# Mutating a minibinder against a bacterial rhodanese domain protein

The target is a bacterial protein containing a rhodanese domain.

Target sequence: MSHTPARPPAEGYAGDVSPEQAWAWVQAGEAVLIDVRSDAEREWVGYVPGAIGLAWKQWPGMTLNPAFDTGLQAAASAAPDKKLVLLCRSGVRSIAAARRATELGLSAYNILEGFEGDADAQGHRGRLGGWRYRGLPWKQY

Starting binder, 73 residues: EEEEEEEEELDDYLYELLIQKYIREFKREMKEIYRAYPGGPEEAERIFRERFRRGHEEFEAEMAAIEAALAAQ

Co-folded model of the target and the binder:
């Protein structure tokens, strides 16, 4: 992504982007936002309107979603000129999903901080970082 | 990197487990209210929103306690 390659990409995916950068790309029609959290997370905690839901792991057991590969390939085929930007809870799970995209021959970015960010010293999320902390669009019911 | 993934997997698992508990309880409560409550659509909507909000407050408090306990280890 950078015009100046400071180091080779050793992470196995297209790169990290801030929530604001990801949203700017989506607003400009340059990216597809894919929420890789579970269906229950999107239903209960909240979601980004317009994002494609495609869970990396699902309940029960939080096992890998057998439809993930096919779903990701379909999303990419539907928007071949757009970047894929992956959103999870805190920006960790989506790295695994972005690496899987590379294994499938696709290019996907990880969104730093995710939807809720890290927990603070009292255990609360959404207070240090994340999509909703930064005031980006989201809904709950 | 492997240790971070294992910690995230445990945290994600506990998070999902808790969400499943709260979604299940919420849906059960709403079924009971719908079955027993003769109010019109506006009252049903008000109760739904109130119970959803309360459920989320309880969920957030319980999850924060879990997060704090995990961080203390």
């Amino acid at each position: 992504m950078s015009h100046t390659p400071a180091r080779p990409p050793a992470e196995g995916y297209a790169g990290d982007v801030s929530p604001e950068q990801a949203w700017a790309w989506v607003q400009a029609g340059e990216a597809v936002l894919i929420d890789v959290r579970s269906d229950a997370e999107r239903e209960w905690v909240g979601y980004v309107p317009g994002a494609i839901g495609l869970a990396w792991k699902q309940w029960p057991g939080m096992t890998l979603n057998p439809a993930f590969d096919t779903g990701l390939q379909a999303a990419a085929s539907a928007a071949p000129d757009k970047k894929l930007v992956l959103l999870c809870r805190s920006g960790v799970r989506s790295i695994a999903a972005a690496r899987r995209a590379t294994e499938l021959g696709l290019s996907a970015y990880n969104i730093l901080e995710g939807f809720e960010g890290d927990a603070d010293a009292q255990g609360h999320r959404g207070r240090l970082g994340g999509w909703r902390y930064r005031g980006l669009p989201w809904k709950q019911y | 990197e492997e240790e971070e993934e294992e910690e995230e997997e445990l945290d994600d698992y506990l998070y999902e487990l808790l969400i499943q508990k709260y979604i299940r309880e919420f849906k059960r409560e709403m079924k009971e209210i719908y079955r027993a409550y003769p109010g019109g659509p506006e009252e049903a909507e008000r109760i739904f929103r109130e119970r959803f909000r309360r459920g989320h407050e309880e969920f957030e408090a319980e999850m924060a306690a879990i997060e704090a306990a995990l961080a203390a280890q």

The target's site includes a helical stretch from A40 to V45, loops bearing W59, R89 and R125, and the terminal Y141. The binder meets it with two helices. All structures and outcomes here are computed predictions, untested by experiment. Each mutant is built on the best design so far, the current lead, and compared with it.

## Y22->D/G55->M/A64->Y

What is the expected binding outcome of Y22->D/G55->M/A64->Y? Probably much diminished binding, with no reliable placement on the target. In the starting binder, Y22 rests on the target's W44, G55 grazes it, and A64 lies against G123 and H124. Trading a ring for a charge and enlarging small residues could each hurt.

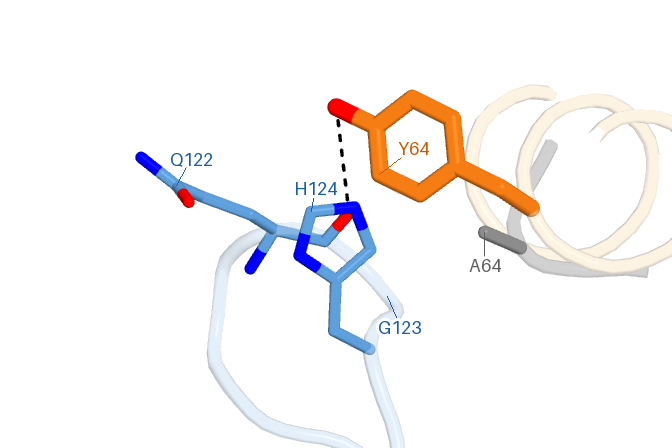
A64->Y near target Q122, G123 and H124, with the old side chain gray, the new orange and the target's residues blue. Throughout, dashed lines are the polar contacts of just the one model drawn; the text follows the consensus of the predictions, so the two can differ.

## Y15->R/F26->I/M63->Q

How does Y15->R/F26->I/M63->Q compare with the current lead in predicted affinity? It falls far short and finds no dependable position. Binder Y15 lies among target E41, V45, R89 and E116, hydrogen bonding to E116, so arginine might be repelled by R89. The mutant also removes F26's ring from target W44, while M63 only brushes G123.

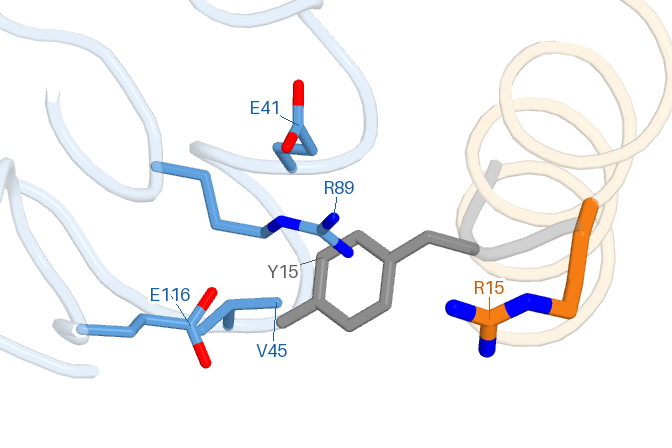
Y15->R, overlaid on the earlier pose, with target E41, V45, R89 and E116.

## L17->Q/H56->F

After L17->Q/H56->F, is the binder predicted to attach better? Yes, it attaches better and becomes the current lead. Binder Q17 touches target W59, as leucine did. F56 gives up histidine's hydrogen bonds to Q140 and the W44 backbone but covers both W44 and V45, and binder R49 gains a hydrogen bond to the Y141 backbone. A nonpolar ring plausibly suits this greasy patch, though neither mutation is tried alone.

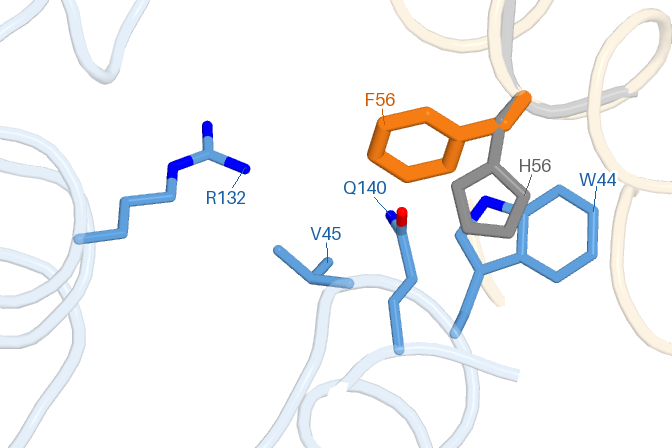
H56->F with target W44, V45, R132 and Q140.

## Y15->R/Q17->L/Q20->R

If the binder carried Y15->R/Q17->L/Q20->R, would its modelled binding get stronger? No, it would weaken sharply, leaving no trustworthy pose. The current lead's Q17 and Q20 both touch target W59. Y15->R is common to this setback and an earlier one, which adds to the suspicion that a positive charge is unwelcome beside target R89.

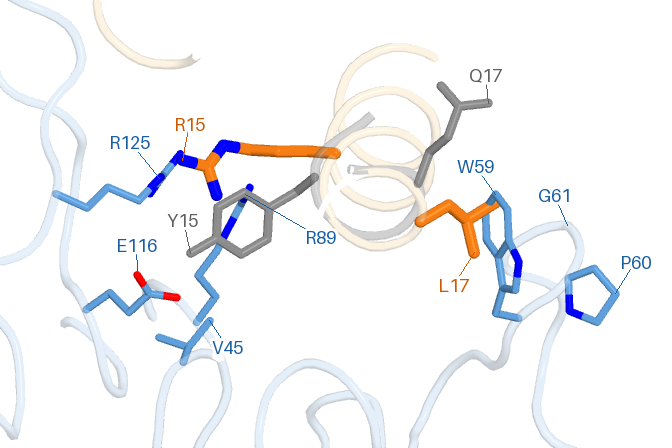
Y15->R/Q17->L, overlaid on the earlier pose, with target V45, W59, P60, G61, R89, E116 and R125.

## Y15->Q/I23->L/F48->W

What does Y15->Q/I23->L/F48->W do to the predicted interaction? It tightens it, and this mutant becomes the current lead. Binder Q15 hydrogen bonds to target E41, R89 and E116, where tyrosine bonded only to E116. A neutral amide both donates and accepts hydrogen bonds, which may suit these mixed charges. L23 stays on target A40, E43 and W44, and W48 puts a larger ring on Y141, so any of the three could contribute.

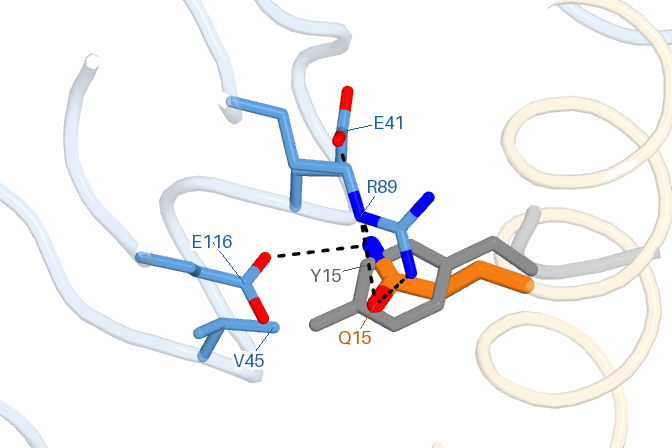
Y15->Q with target E41, V45, R89 and E116.

## F56->R/F59->M

What binding outcome is expected from F56->R/F59->M? Probably diminished binding. Both new side chains still touch target W44, but R56 leaves V45 for Q140 and a hydrogen bond to the Y141 backbone. Binder F26 and R49 lose their hold on Y141. Flexible chains may cover W44 less well than rings do.

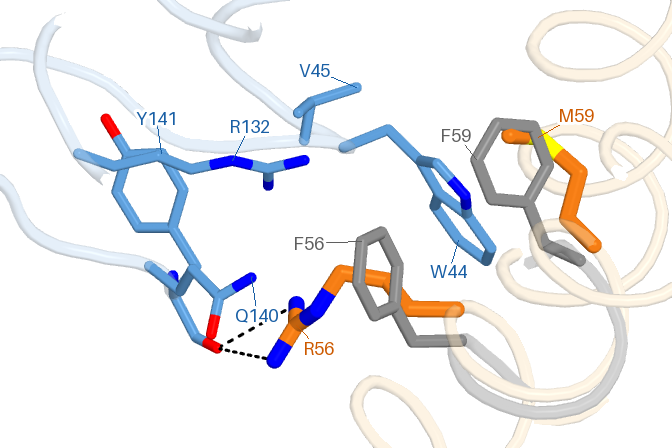
F56->R/F59->M with target W44, V45, R132, Q140 and Y141.

## E8->H/Q20->R/K21->A

How does the computed affinity of E8->H/Q20->R/K21->A compare with the current lead's? It falls well below, with no settled placement. Binder E8 hydrogen bonds to target S90, touches V92 and forms a salt bridge with R125. Losing that negative charge is a plausible cause, though Q20 on target W59 changes too. K21 has no lasting contact to lose.

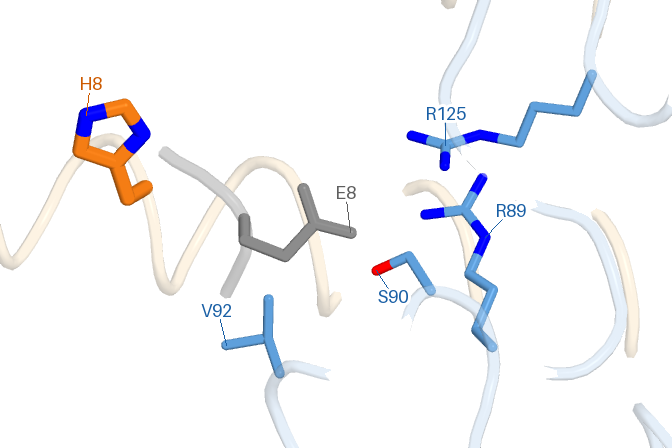
E8->H, overlaid on the earlier pose, with target R89, S90, V92 and R125.

## E7->I/E16->M/E67->Y

Is the binder expected to attach better after E7->I/E16->M/E67->Y? No, about as before, so the current lead stays. Position 7 makes no regular contact either way. Binder M16 remains on target W59 and M62, giving up a hydrogen bond to S38 but removing a negative charge near E41. Y67 keeps touching target A119 and G123 without glutamate's salt bridges to R89 and R125. Gains and losses may cancel.

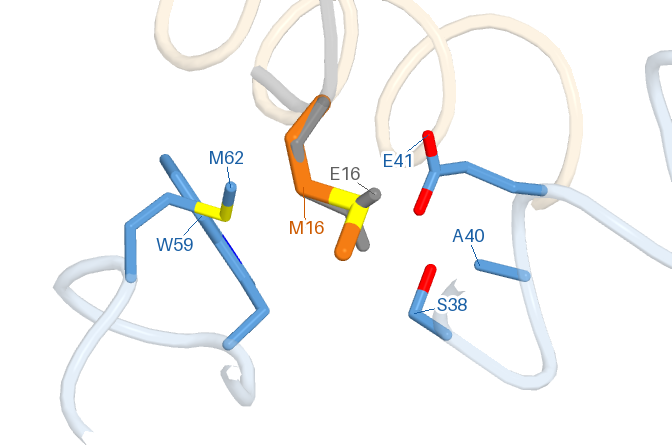
E16->M with target S38, A40, E41, W59 and M62.

## Q20->R/A68->L

With Q20->R/A68->L, would predicted binding get stronger? No, it would stay about the same. Binder R20 keeps target W59 and reaches A40, and L68 settles against Q122 and G123, while Q15 loses its hydrogen bond to E116. Since R20 is tolerated here, it is unlikely to explain the earlier setbacks by itself.

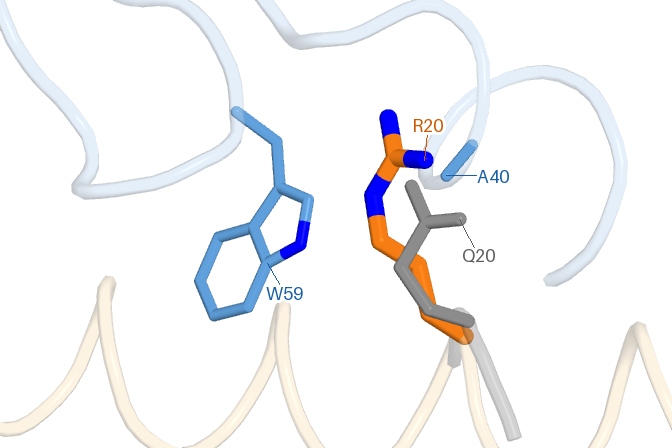
Q20->R with target A40 and W59.

## Q20->P/L23->A/E67->G

What does Q20->P/L23->A/E67->G do to the modelled interaction? It loosens it greatly, and the binder shifts. P20 still touches target W59, but A23 keeps only A40, losing E43 and W44, and G67 lets go of the target. Binder E8 and E9 also lose contacts. Proline and glycine both tend to destabilize helices, which may compound the lost packing.

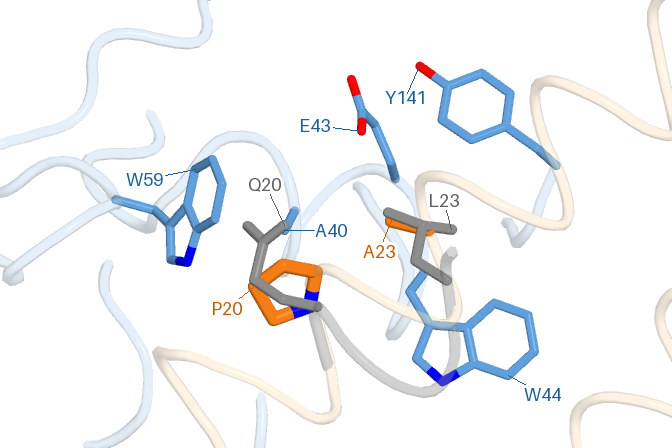
Q20->P/L23->A with target A40, E43, W44, W59 and Y141.

## Q20->R/K27->H

What is the expected effect of Q20->R/K27->H on binding? Probably none of note. Binder R20 again spans target A40 and W59, and H27 replaces lysine's salt bridge to E43 with a hydrogen bond. A polar partner may be enough for E43.

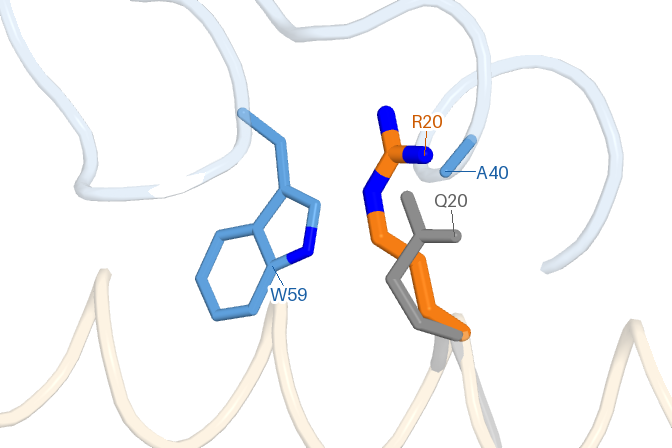
Q20->R with target A40 and W59.

## E16->D/F52->V

How does E16->D/F52->V measure up in predicted affinity? It falls short of the current lead. The shorter D16 retains target M62 but loses S38 and W59, and binder Y13 slips off W59 and M62. V52 touches only target Y141, whereas phenylalanine also reached W44 and Q140. Either shortening could be responsible.

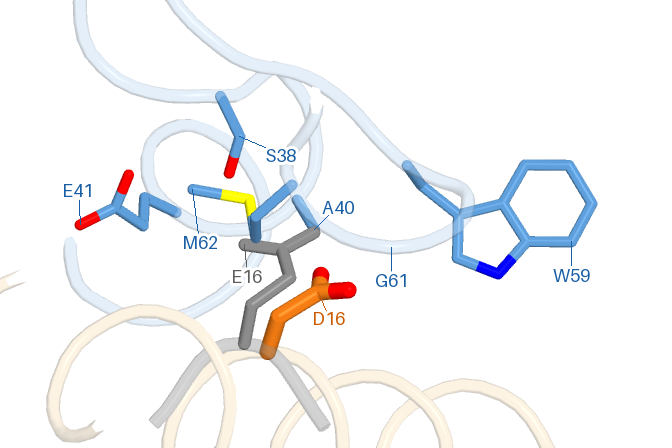
E16->D with target S38, A40, E41, W59, G61 and M62.

## E8->K/D11->E/F52->Y

Does the binder attach better in the model after E8->K/D11->E/F52->Y? No, it attaches far less well, and in a different pose. K8 and Y52 have no stable contacts, and E11 lies by target W59, P60 and G61, without aspartate's salt bridges to R89 and R125. A positive charge at position 8 could repel R125, though the rearrangement obscures individual effects.

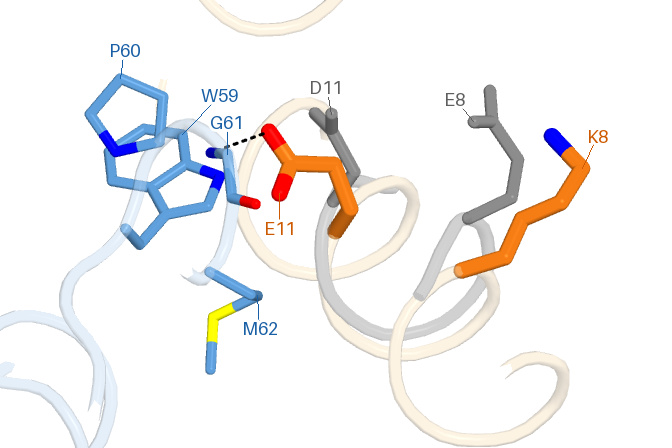
E8->K/D11->E, with the old binder overlaid on the new pose, near target W59, P60, G61 and M62.

## E16->D/F56->Y

If the binder carried E16->D/F56->Y, would its computed binding strengthen? No, it would stay about the same. Y56 covers target W44 and V45 as phenylalanine does, and D16 sheds the same contacts as before. Since those losses are tolerated here, F52->V is the likelier cause of the drop with E16->D/F52->V.

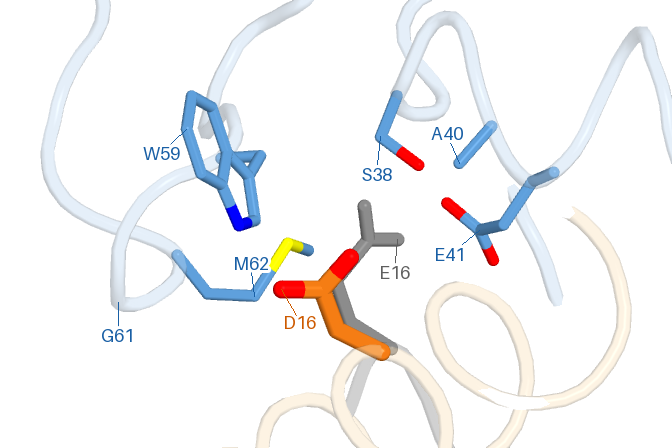
E16->D with target S38, A40, E41, W59, G61 and M62.

## Q20->M/F59->L/A64->I

What does Q20->M/F59->L/A64->I do to the predicted interaction? It loosens it. Each position keeps its target partners: M20 on W59, L59 on W44, and I64 on G123 and H124. Elsewhere, binder Q15 loses its hydrogen bond to E41, F56 leaves V45 and E67 leaves A119. A smaller residue at 59 or a bulkier one at 64 may unsettle the fit, but the contacts do not say which.

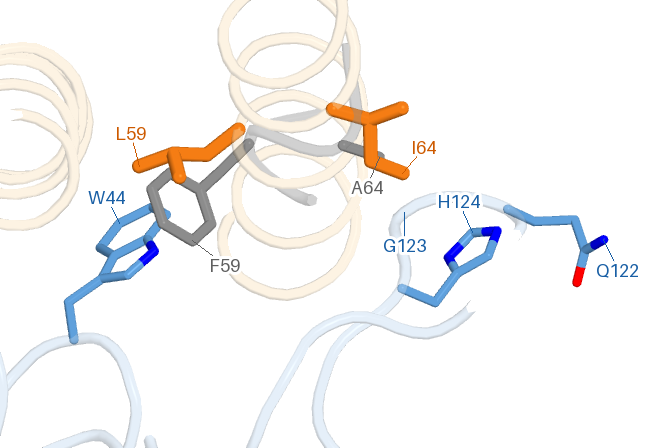
F59->L/A64->I with target W44, Q122, G123 and H124.

## E16->Y/Y22->W/E67->N

What binding outcome is expected from E16->Y/Y22->W/E67->N? Probably far weaker binding, with no convincing placement. Larger rings might crowd target W59 and M62 at position 16, or W44 at position 22. N67 removes the charge facing target R89 and R125, but an earlier mutant tolerated that loss, so crowding seems more likely.

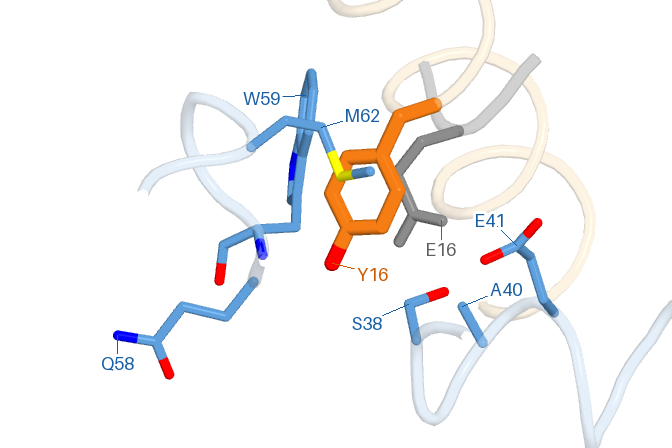
E16->Y, overlaid on the earlier pose, with target S38, A40, E41, Q58, W59 and M62.

## What this target wants from a binder

The best design carries Y15->Q/L17->Q/I23->L/F48->W/H56->F. It is predicted to bind far better than the starting binder, with a confidently modelled interface.

Final sequence: EEEEEEEEELDDYLQEQLIQKYLREFKREMKEIYRAYPGGPEEAERIWRERFRRGFEEFEAEMAAIEAALAAQ

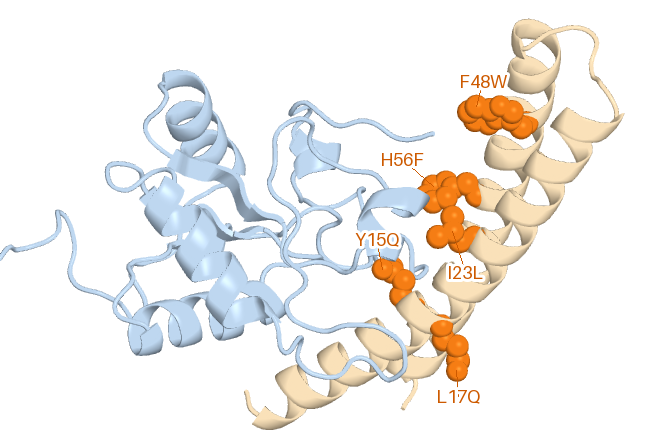
The final complex, with the target pale blue, the binder pale orange and side chains that differ from the start as orange spheres.

The predictions favor nonpolar cover for target W44 and its neighbours, supplied by binder I19, Y22, L23, F26, F52, F56 and F59, with W48 on target Y141. Phenylalanine looks best at 52 and 59, and either phenylalanine or tyrosine serves at 56. Binder Y13 lies over target W59 and M62.

They also favor acidic residues at binder positions 8, 11 and 12, facing the target's R89, R93 and R125, and a neutral glutamine at 15 between E41, R89 and E116. There is more latitude at 16 (methionine or aspartate), 20 (arginine), 27 (histidine) and 67 (tyrosine), though none of these brings a predicted gain.

Because the mutations come in groups, the warnings are inferences. The predictions argue against positive charge at 8 or 15, smaller side chains around target W44, bulk at 64, and proline or glycine within the binding helices.